# Fitting a nanobody to a folate pathway enzyme

How does a binder hold a surface where oily side chains, charged groups and exposed backbone lie side by side? Covering the oily parts is usually favorable, but a polar group that loses its water needs a new partner. That is the problem at this site on 2-amino-4-hydroxy-6-hydroxymethyldihydropteridine pyrophosphokinase.

The target sequence: MSAIPTTPEQAEPTATQPAEYQEQHASYHECLISLGSNIEPDRHFAEALTIIGYECNLLARSRPIRTAPVGYQHQPDFLNAALLVSTTLERDAFVAYLKEVENRLGRVRGAIKSGPRTMDLDVVAWDGELVDKGYYQYDYVRAPVDEVLASSGRTLEAKKAHGFRL

The starting binder, a 121-residue nanobody: DVQLVESGGGLVQAGGSLRLSCAASGFTFSRYAMYWGRQAPGKGREWVSFITGDGSFTAYASSVKGRFTISRDNAKNTLYLQMNNLKPEDTALYYCAKKNPGGPGMGFASWGQGTQVTVSS

This is the structural model for those sequences.
Amino acid sequence: MSAIPTTPEQAEPTATQPAEYQEQHASYHECLISLGSNIEPDRHFAEALTIIGYECNLLARSRPIRTAPVGYQHQPDFLNAALLVSTTLERDAFVAYLKEVENRLGRVRGAIKSGPRTMDLDVVAWDGELVDKGYYQYDYVRAPVDEVLASSGRTLEAKKAHGFRL
Amino acid sequence: DVQLVESGGGLVQAGGSLRLSCAASGFTFSRYAMYWGRQAPGKGREWVSFITGDGSFTAYASSVKGRFTISRDNAKNTLYLQMNNLKPEDTALYYCAKKNPGGPGMGFASWGQGTQVTVSS
């Protein structure tokens, strides 16, 4: 495949001006992401999936589920889901990317840690290893992630007894 | 080598339908999100639609939403675009693409040669 010359950037999420990419023996990572929203959740889910699907290699998504808020009770119910993405970014860079997507969707970090939000995007697993204890603590994290694992044929490695508190 | 071969383009009157196909080879098809893009004469390439590796989610540009349907058959390594209610502004060279897994700031990894769609008024 020959390289395609680049043109000025587009205004919306786009792959219409691909940069030349050379892949030799690059390894990639697979990431499971937890999504949550209770401010216009249908709209913000669609926008997040469009951004991530356009900018990343989005492999699978669970069906959204409706869940009651945890902690601060004076807010609307959440929609929750999970995604499977592959990337060549290292984990810290990918986490930073997800924070940028949250910002693009209008996430405001207020004084109430568990308050309403336009979109939460959290890495739950990286290369099959859990990195977020919410998977064990909350059904709204576990159920969507388990759905993606089953539908994609992926499995999680159990943490060693010392490596991750339950 | 990655190869993507589009087919199904042609001349059609406004209001008509076409179905595009993209035959893929040289990579594990199900491990990649797939895209349709298009390029009208004198314009830059624009995104049309994408589908996740397993087909569980699809998205569309606002200009084609409700008229176009992306699908894939992972057993046949084939991507499809059903285009209904075609308009003259849909006239373009249509490309399929395999997503580059490098993340934000990287373009598509591979593109097909394209298939011409021409919609007469």

Every structure and binding outcome here is computed, and nothing is measured. Numbering runs sequentially along each chain, without an antibody scheme. Each trial alters the parent, the best design so far, in its binding loops: CDR1, CDR2 or CDR3.

## Trial 1

Do Y to R at position 32 and S to F at position 110 make a better, worse or equivalent binder? Worse, by prediction. In CDR1, Y32 only grazes the target, while R32 forms a salt bridge with target E23. In CDR3, F110 adds packing against target E20. The pose shifts, and these gains do not explain the decline.

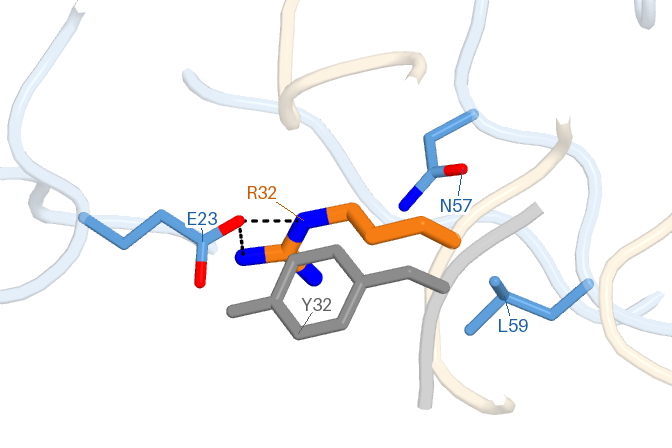
Y to R at position 32 near target E23, N57 and L59, with the old side chain gray, the new one orange and target residues blue. Only one of the repeated predictions is pictured each time, with dashes for its possible hydrogen bonds; the text follows the consensus of the predictions, so the two can differ.

## Trial 2

R to N at position 31 and G to A at position 103: keep or toss? Keep; predicted binding improves, giving a new parent. In CDR1, N31 hydrogen-bonds to target R154, where arginine puts two positive charges close together. Relieving that repulsion plausibly helps. A103, like the glycine, makes little contact, though nearby binder G105 gains a backbone hydrogen bond with target E55.

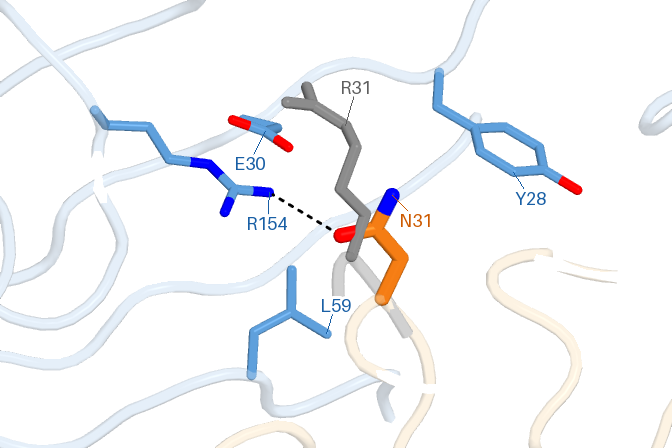
R to N at position 31, with target Y28, E30, L59 and R154.

## Trial 3

Do N to D at position 100 and M to P at position 106 improve or worsen binding? They improve it in the model, and both carry forward. P106 rests against target Y54, where methionine has no stable contact, and may also stiffen CDR3. D100 loses asparagine's faint touch on target E23. Neither change can take sole credit.

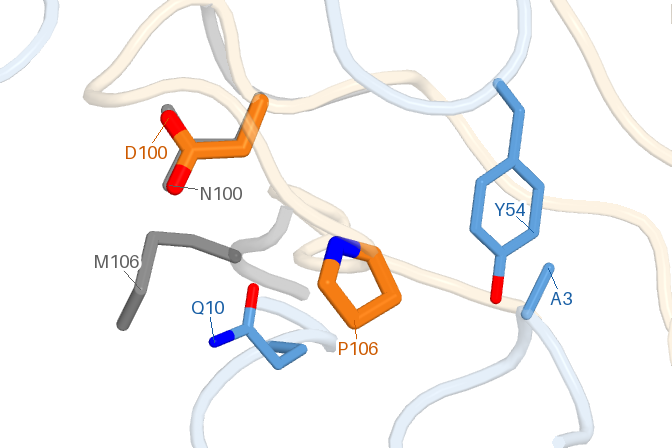
N to D at position 100 and M to P at position 106 near target Y54, with the old binder laid onto the new pose.

## Trial 4

How do G to R at position 102 and P to Q at position 106 compare with the parent? Predicted binding is far worse. R102 reaches target Q22 and T88, more contact than glycine manages, but Q106 gives up the packing on target Y54. Replacing both a glycine and a proline may disturb CDR3's shape.

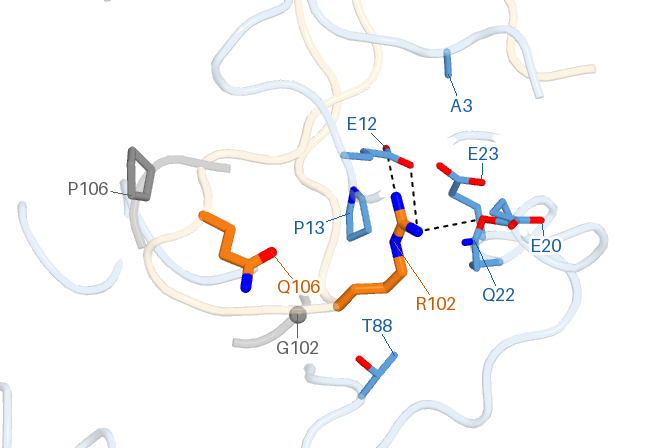
G to R at position 102 and P to Q at position 106, with target Q22 and T88.

## Trial 5

Are P to S at position 101 and G to S at position 102 worth keeping? No; modelled binding worsens. S101 retains proline's contacts with target Y28 and T88 and adds hydrogen bonds to target N57 and S86, while position 102 stays peripheral. The new bonds may not repay the loss of proline's rigidity.

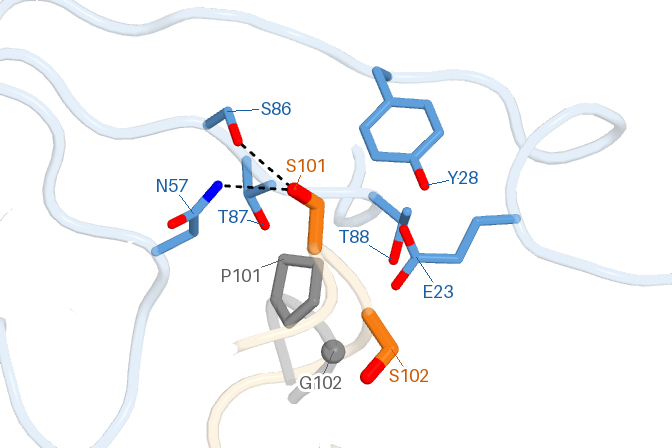
P to S at position 101 and G to S at position 102, with target Y28, N57, S86 and T88.

## Trial 6

Do Y to F at position 32 and S to Y at position 56 help or hurt? They hurt predicted binding badly. F32 loses tyrosine's packing against target Y28. In CDR2, serine's hydrogen bond to the backbone of target R61 gives way to a glancing contact. Either loss could matter.

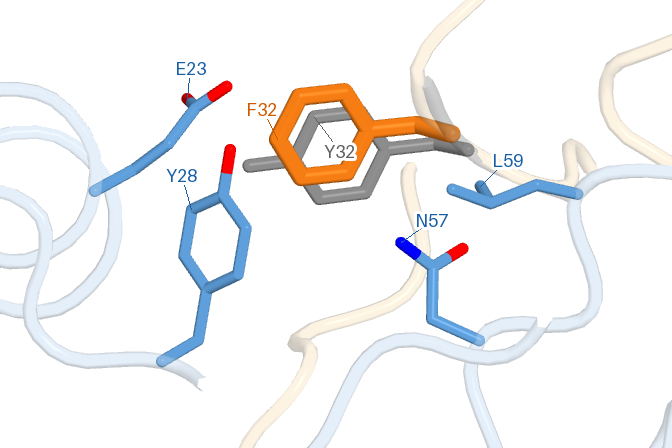
Y to F at position 32, with target E23, Y28, N57 and L59.

## Trial 7

Is N to R at position 31 better, worse or equivalent? Worse, the model says. Arginine gains a salt bridge with target E30, but trades the hydrogen bond to target R154 for a like-charge encounter. This lone reversal supports a contribution from N31 in trial 2.

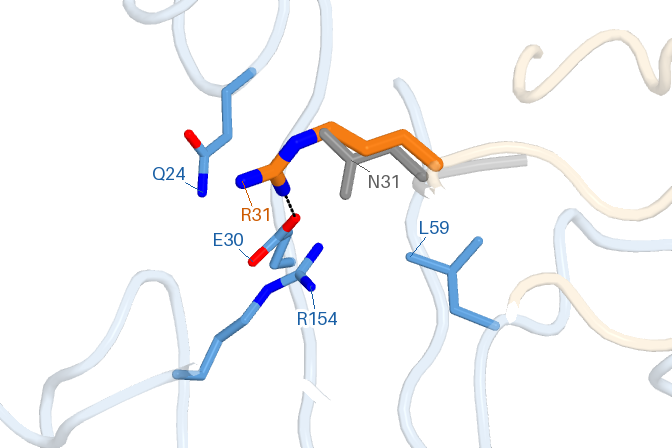
N to R at position 31, with target E30 and R154.

## Trial 8

T to D at position 52 and P to I at position 104: keep or toss? Toss; computed binding weakens. D52 lies against target L58 and L59 as threonine does, probably an awkward place for a charge. I104 keeps proline's contacts with target L89 and Y97 but misses target C56.

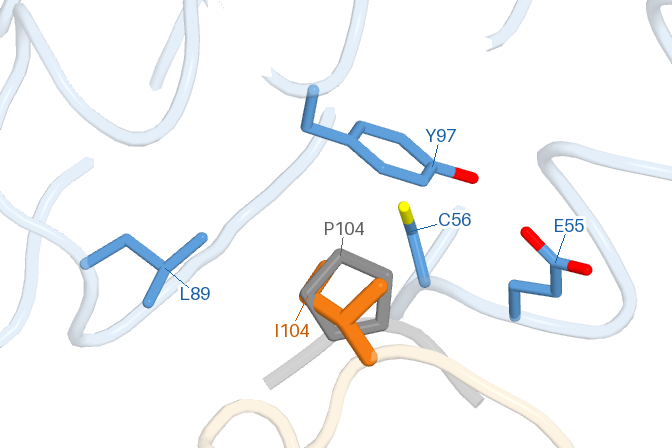
P to I at position 104, with target C56, L89 and Y97.

## Trial 9

Does G to E at position 53 improve or worsen binding? It worsens the prediction sharply. This CDR2 glycine bonds backbone to backbone with target L58 and L59, an approach that may leave no room for a side chain. The variant cannot be placed reliably, so its contacts are unknown.

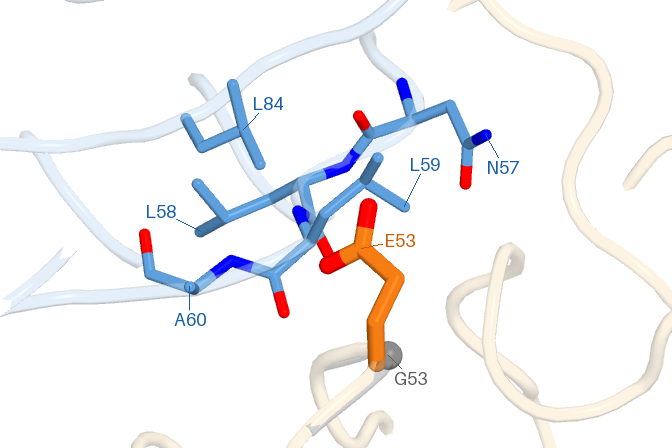
G to E at position 53 near target L58 and L59, with the variant laid onto the parent's pose.

## Trial 10

Where do G to L at position 102 and G to S at position 105 leave the binder? Far behind the parent in predicted binding. L102 makes fuller contact with target T88, and S105 preserves the backbone bond to target E55. The contacts offer no explanation; perhaps CDR3 needs glycine's freedom to bend.

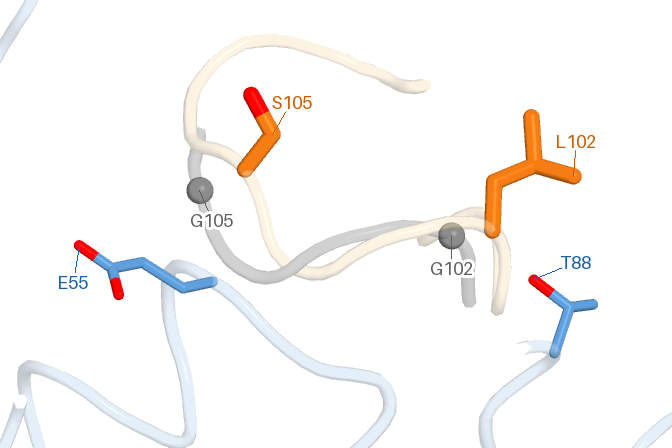
G to L at position 102 and G to S at position 105 near target E55 and T88, with the old binder laid onto the new pose.

## Trial 11

Should P to L at position 104 and P to Y at position 106 stay? No; expected binding falls. Y106 still meets target Y54, but L104, like isoleucine earlier, holds target L89 and Y97 while losing C56. Removing both prolines could also loosen the loop.

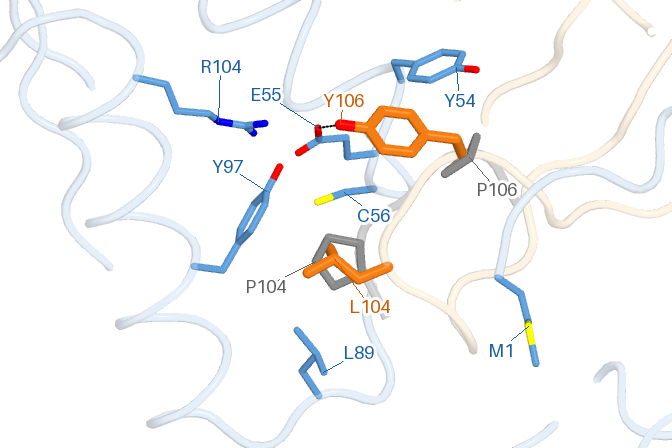
P to L at position 104 and P to Y at position 106, with target Y54, C56, L89 and Y97.

## Trial 12

Does A to N at position 59 strengthen or weaken binding? It strengthens predicted binding, and this design becomes the parent. Alanine only brushes target T50, whereas the longer amide reaches from CDR2 to hydrogen-bond with T50 and Y54 on a target helix. That apparently outweighs the packing that binder F50 and P106 lose there as the pose shifts.

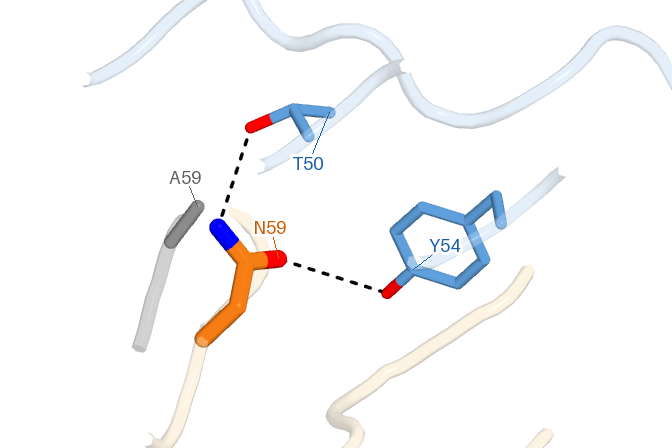
A to N at position 59, with target T50 and Y54.

## Trial 13

Are N to A at position 59 and P to N at position 104 better, worse or equivalent? Far worse, as modelled. A59 surrenders the hydrogen bonds to target T50 and Y54. N104 keeps target L89 but loses C56 and Y97, suggesting that an amide suits this hydrophobic patch poorly.

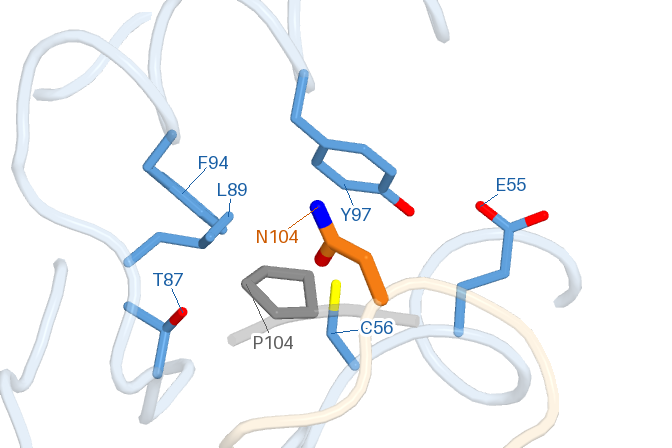
P to N at position 104, with target C56, L89 and Y97.

## Trial 14

D to P at position 100: keep or toss? Toss; predicted binding drops. Aspartate has no lasting contact, and proline merely skims target N57. Yet binder Y35 and N59 both lose interactions with target Y54, so the effect may be indirect, through CDR3's shape.

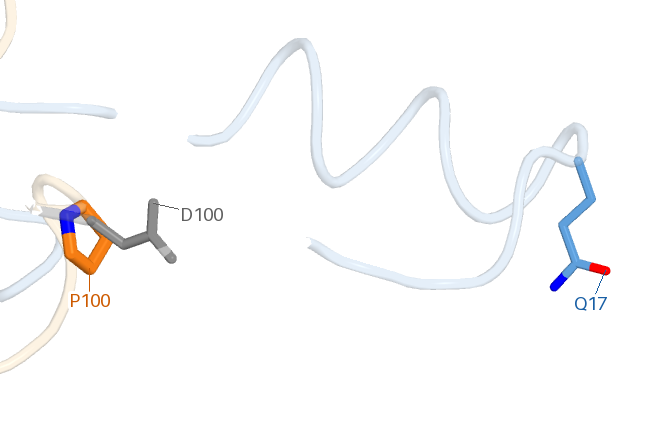
D to P at position 100, with target Q17.

## Trial 15

Do S to Y at position 56 and G to H at position 105 help or hurt? They greatly reduce computed binding. Y56 trades the hydrogen bond to target R61 for packing on target S151. H105 keeps the backbone bond with target E55, but binder N59 loses its bond to target Y54. Both trials containing Y56 fare badly, though neither isolates it.

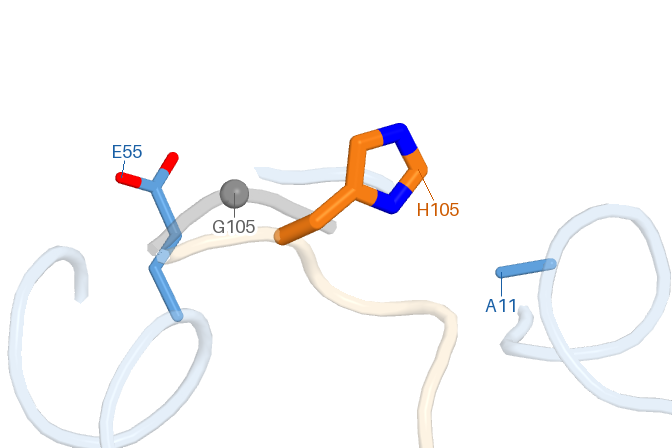
G to H at position 105, with target A11 and E55.

## Trial 16

How do A to Y at position 33 and G to H at position 105 rate against the parent? Far worse in the prediction. The original small residues use their backbones to bond with target N57 and E55, respectively. No dependable pose emerges for the variant, so crowding by the rings is only a guess.

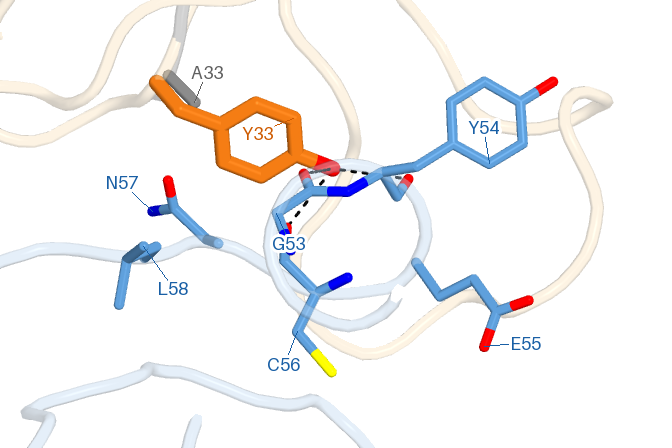
A to Y at position 33, with target G53 through L58.

## Trial 17

Is D to F at position 54 one to keep? No; modelled binding falls steeply. This CDR2 aspartate hydrogen-bonds to target S151 and pairs its backbone with target L59. Phenylalanine cannot make the side-chain bond, and the nanobody adopts a different pose, with F54 against target R104.

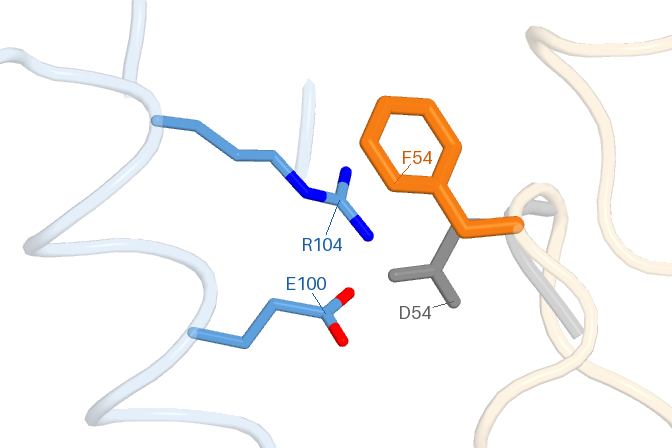
D to F at position 54 near target E100 and R104, with the old binder laid onto the new pose.

## Trial 18

Does K to L at position 99 improve or worsen binding? It makes predicted binding much worse. This CDR3 lysine lies along target E55, C56 and N57 and hydrogen-bonds to the backbone of target Y54. Leucine lacks both the reach and the amine, which may be why its placement is uncertain.

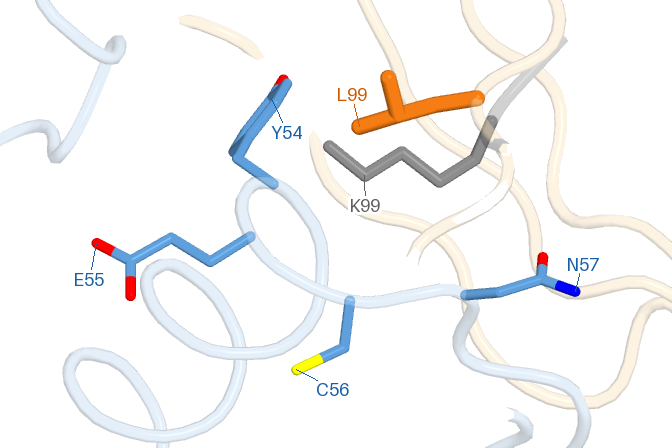
K to L at position 99 near target Y54 through N57, with the variant laid onto the parent's pose.

## What this target wants

The best design comes from trial 12 and is predicted to bind far better than the start. Its new residues are N31, N59, D100, A103 and P106.

Its sequence: DVQLVESGGGLVQAGGSLRLSCAASGFTFSNYAMYWGRQAPGKGREWVSFITGDGSFTNYASSVKGRFTISRDNAKNTLYLQMNNLKPEDTALYYCAKKDPGAPGPGFASWGQGTQVTVSS

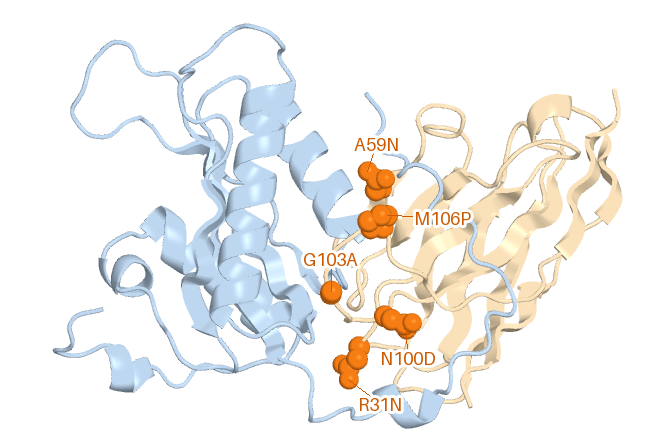
The final complex, with the target pale blue, the binder pale orange and side chains that differ from the start as orange spheres.

The predictions favor a close fit to the target's backbone from G53 to R61. Binder A33, G53 and G105 bond through their own backbones and seem best left small, while binder Y35, S56 and K99 supply side-chain donors.

Around that core, they favor short polar side chains with matched partners: N31 for target R154, D54 for target S151, and N59 for target T50 and Y54. Binder W47, F50 and F57 provide aromatic packing, though no trial tests them. In CDR3, proline appears preferred at 101, against target Y28, and at 104, against target C56, L89 and Y97, on evidence from paired changes.

The predictions disfavor positive charge beside target R154, bulk where the backbones meet, and hydrophobic replacements for binder D54 or K99. An added contact is not enough by itself, since several designs gain one and still fall behind their parent.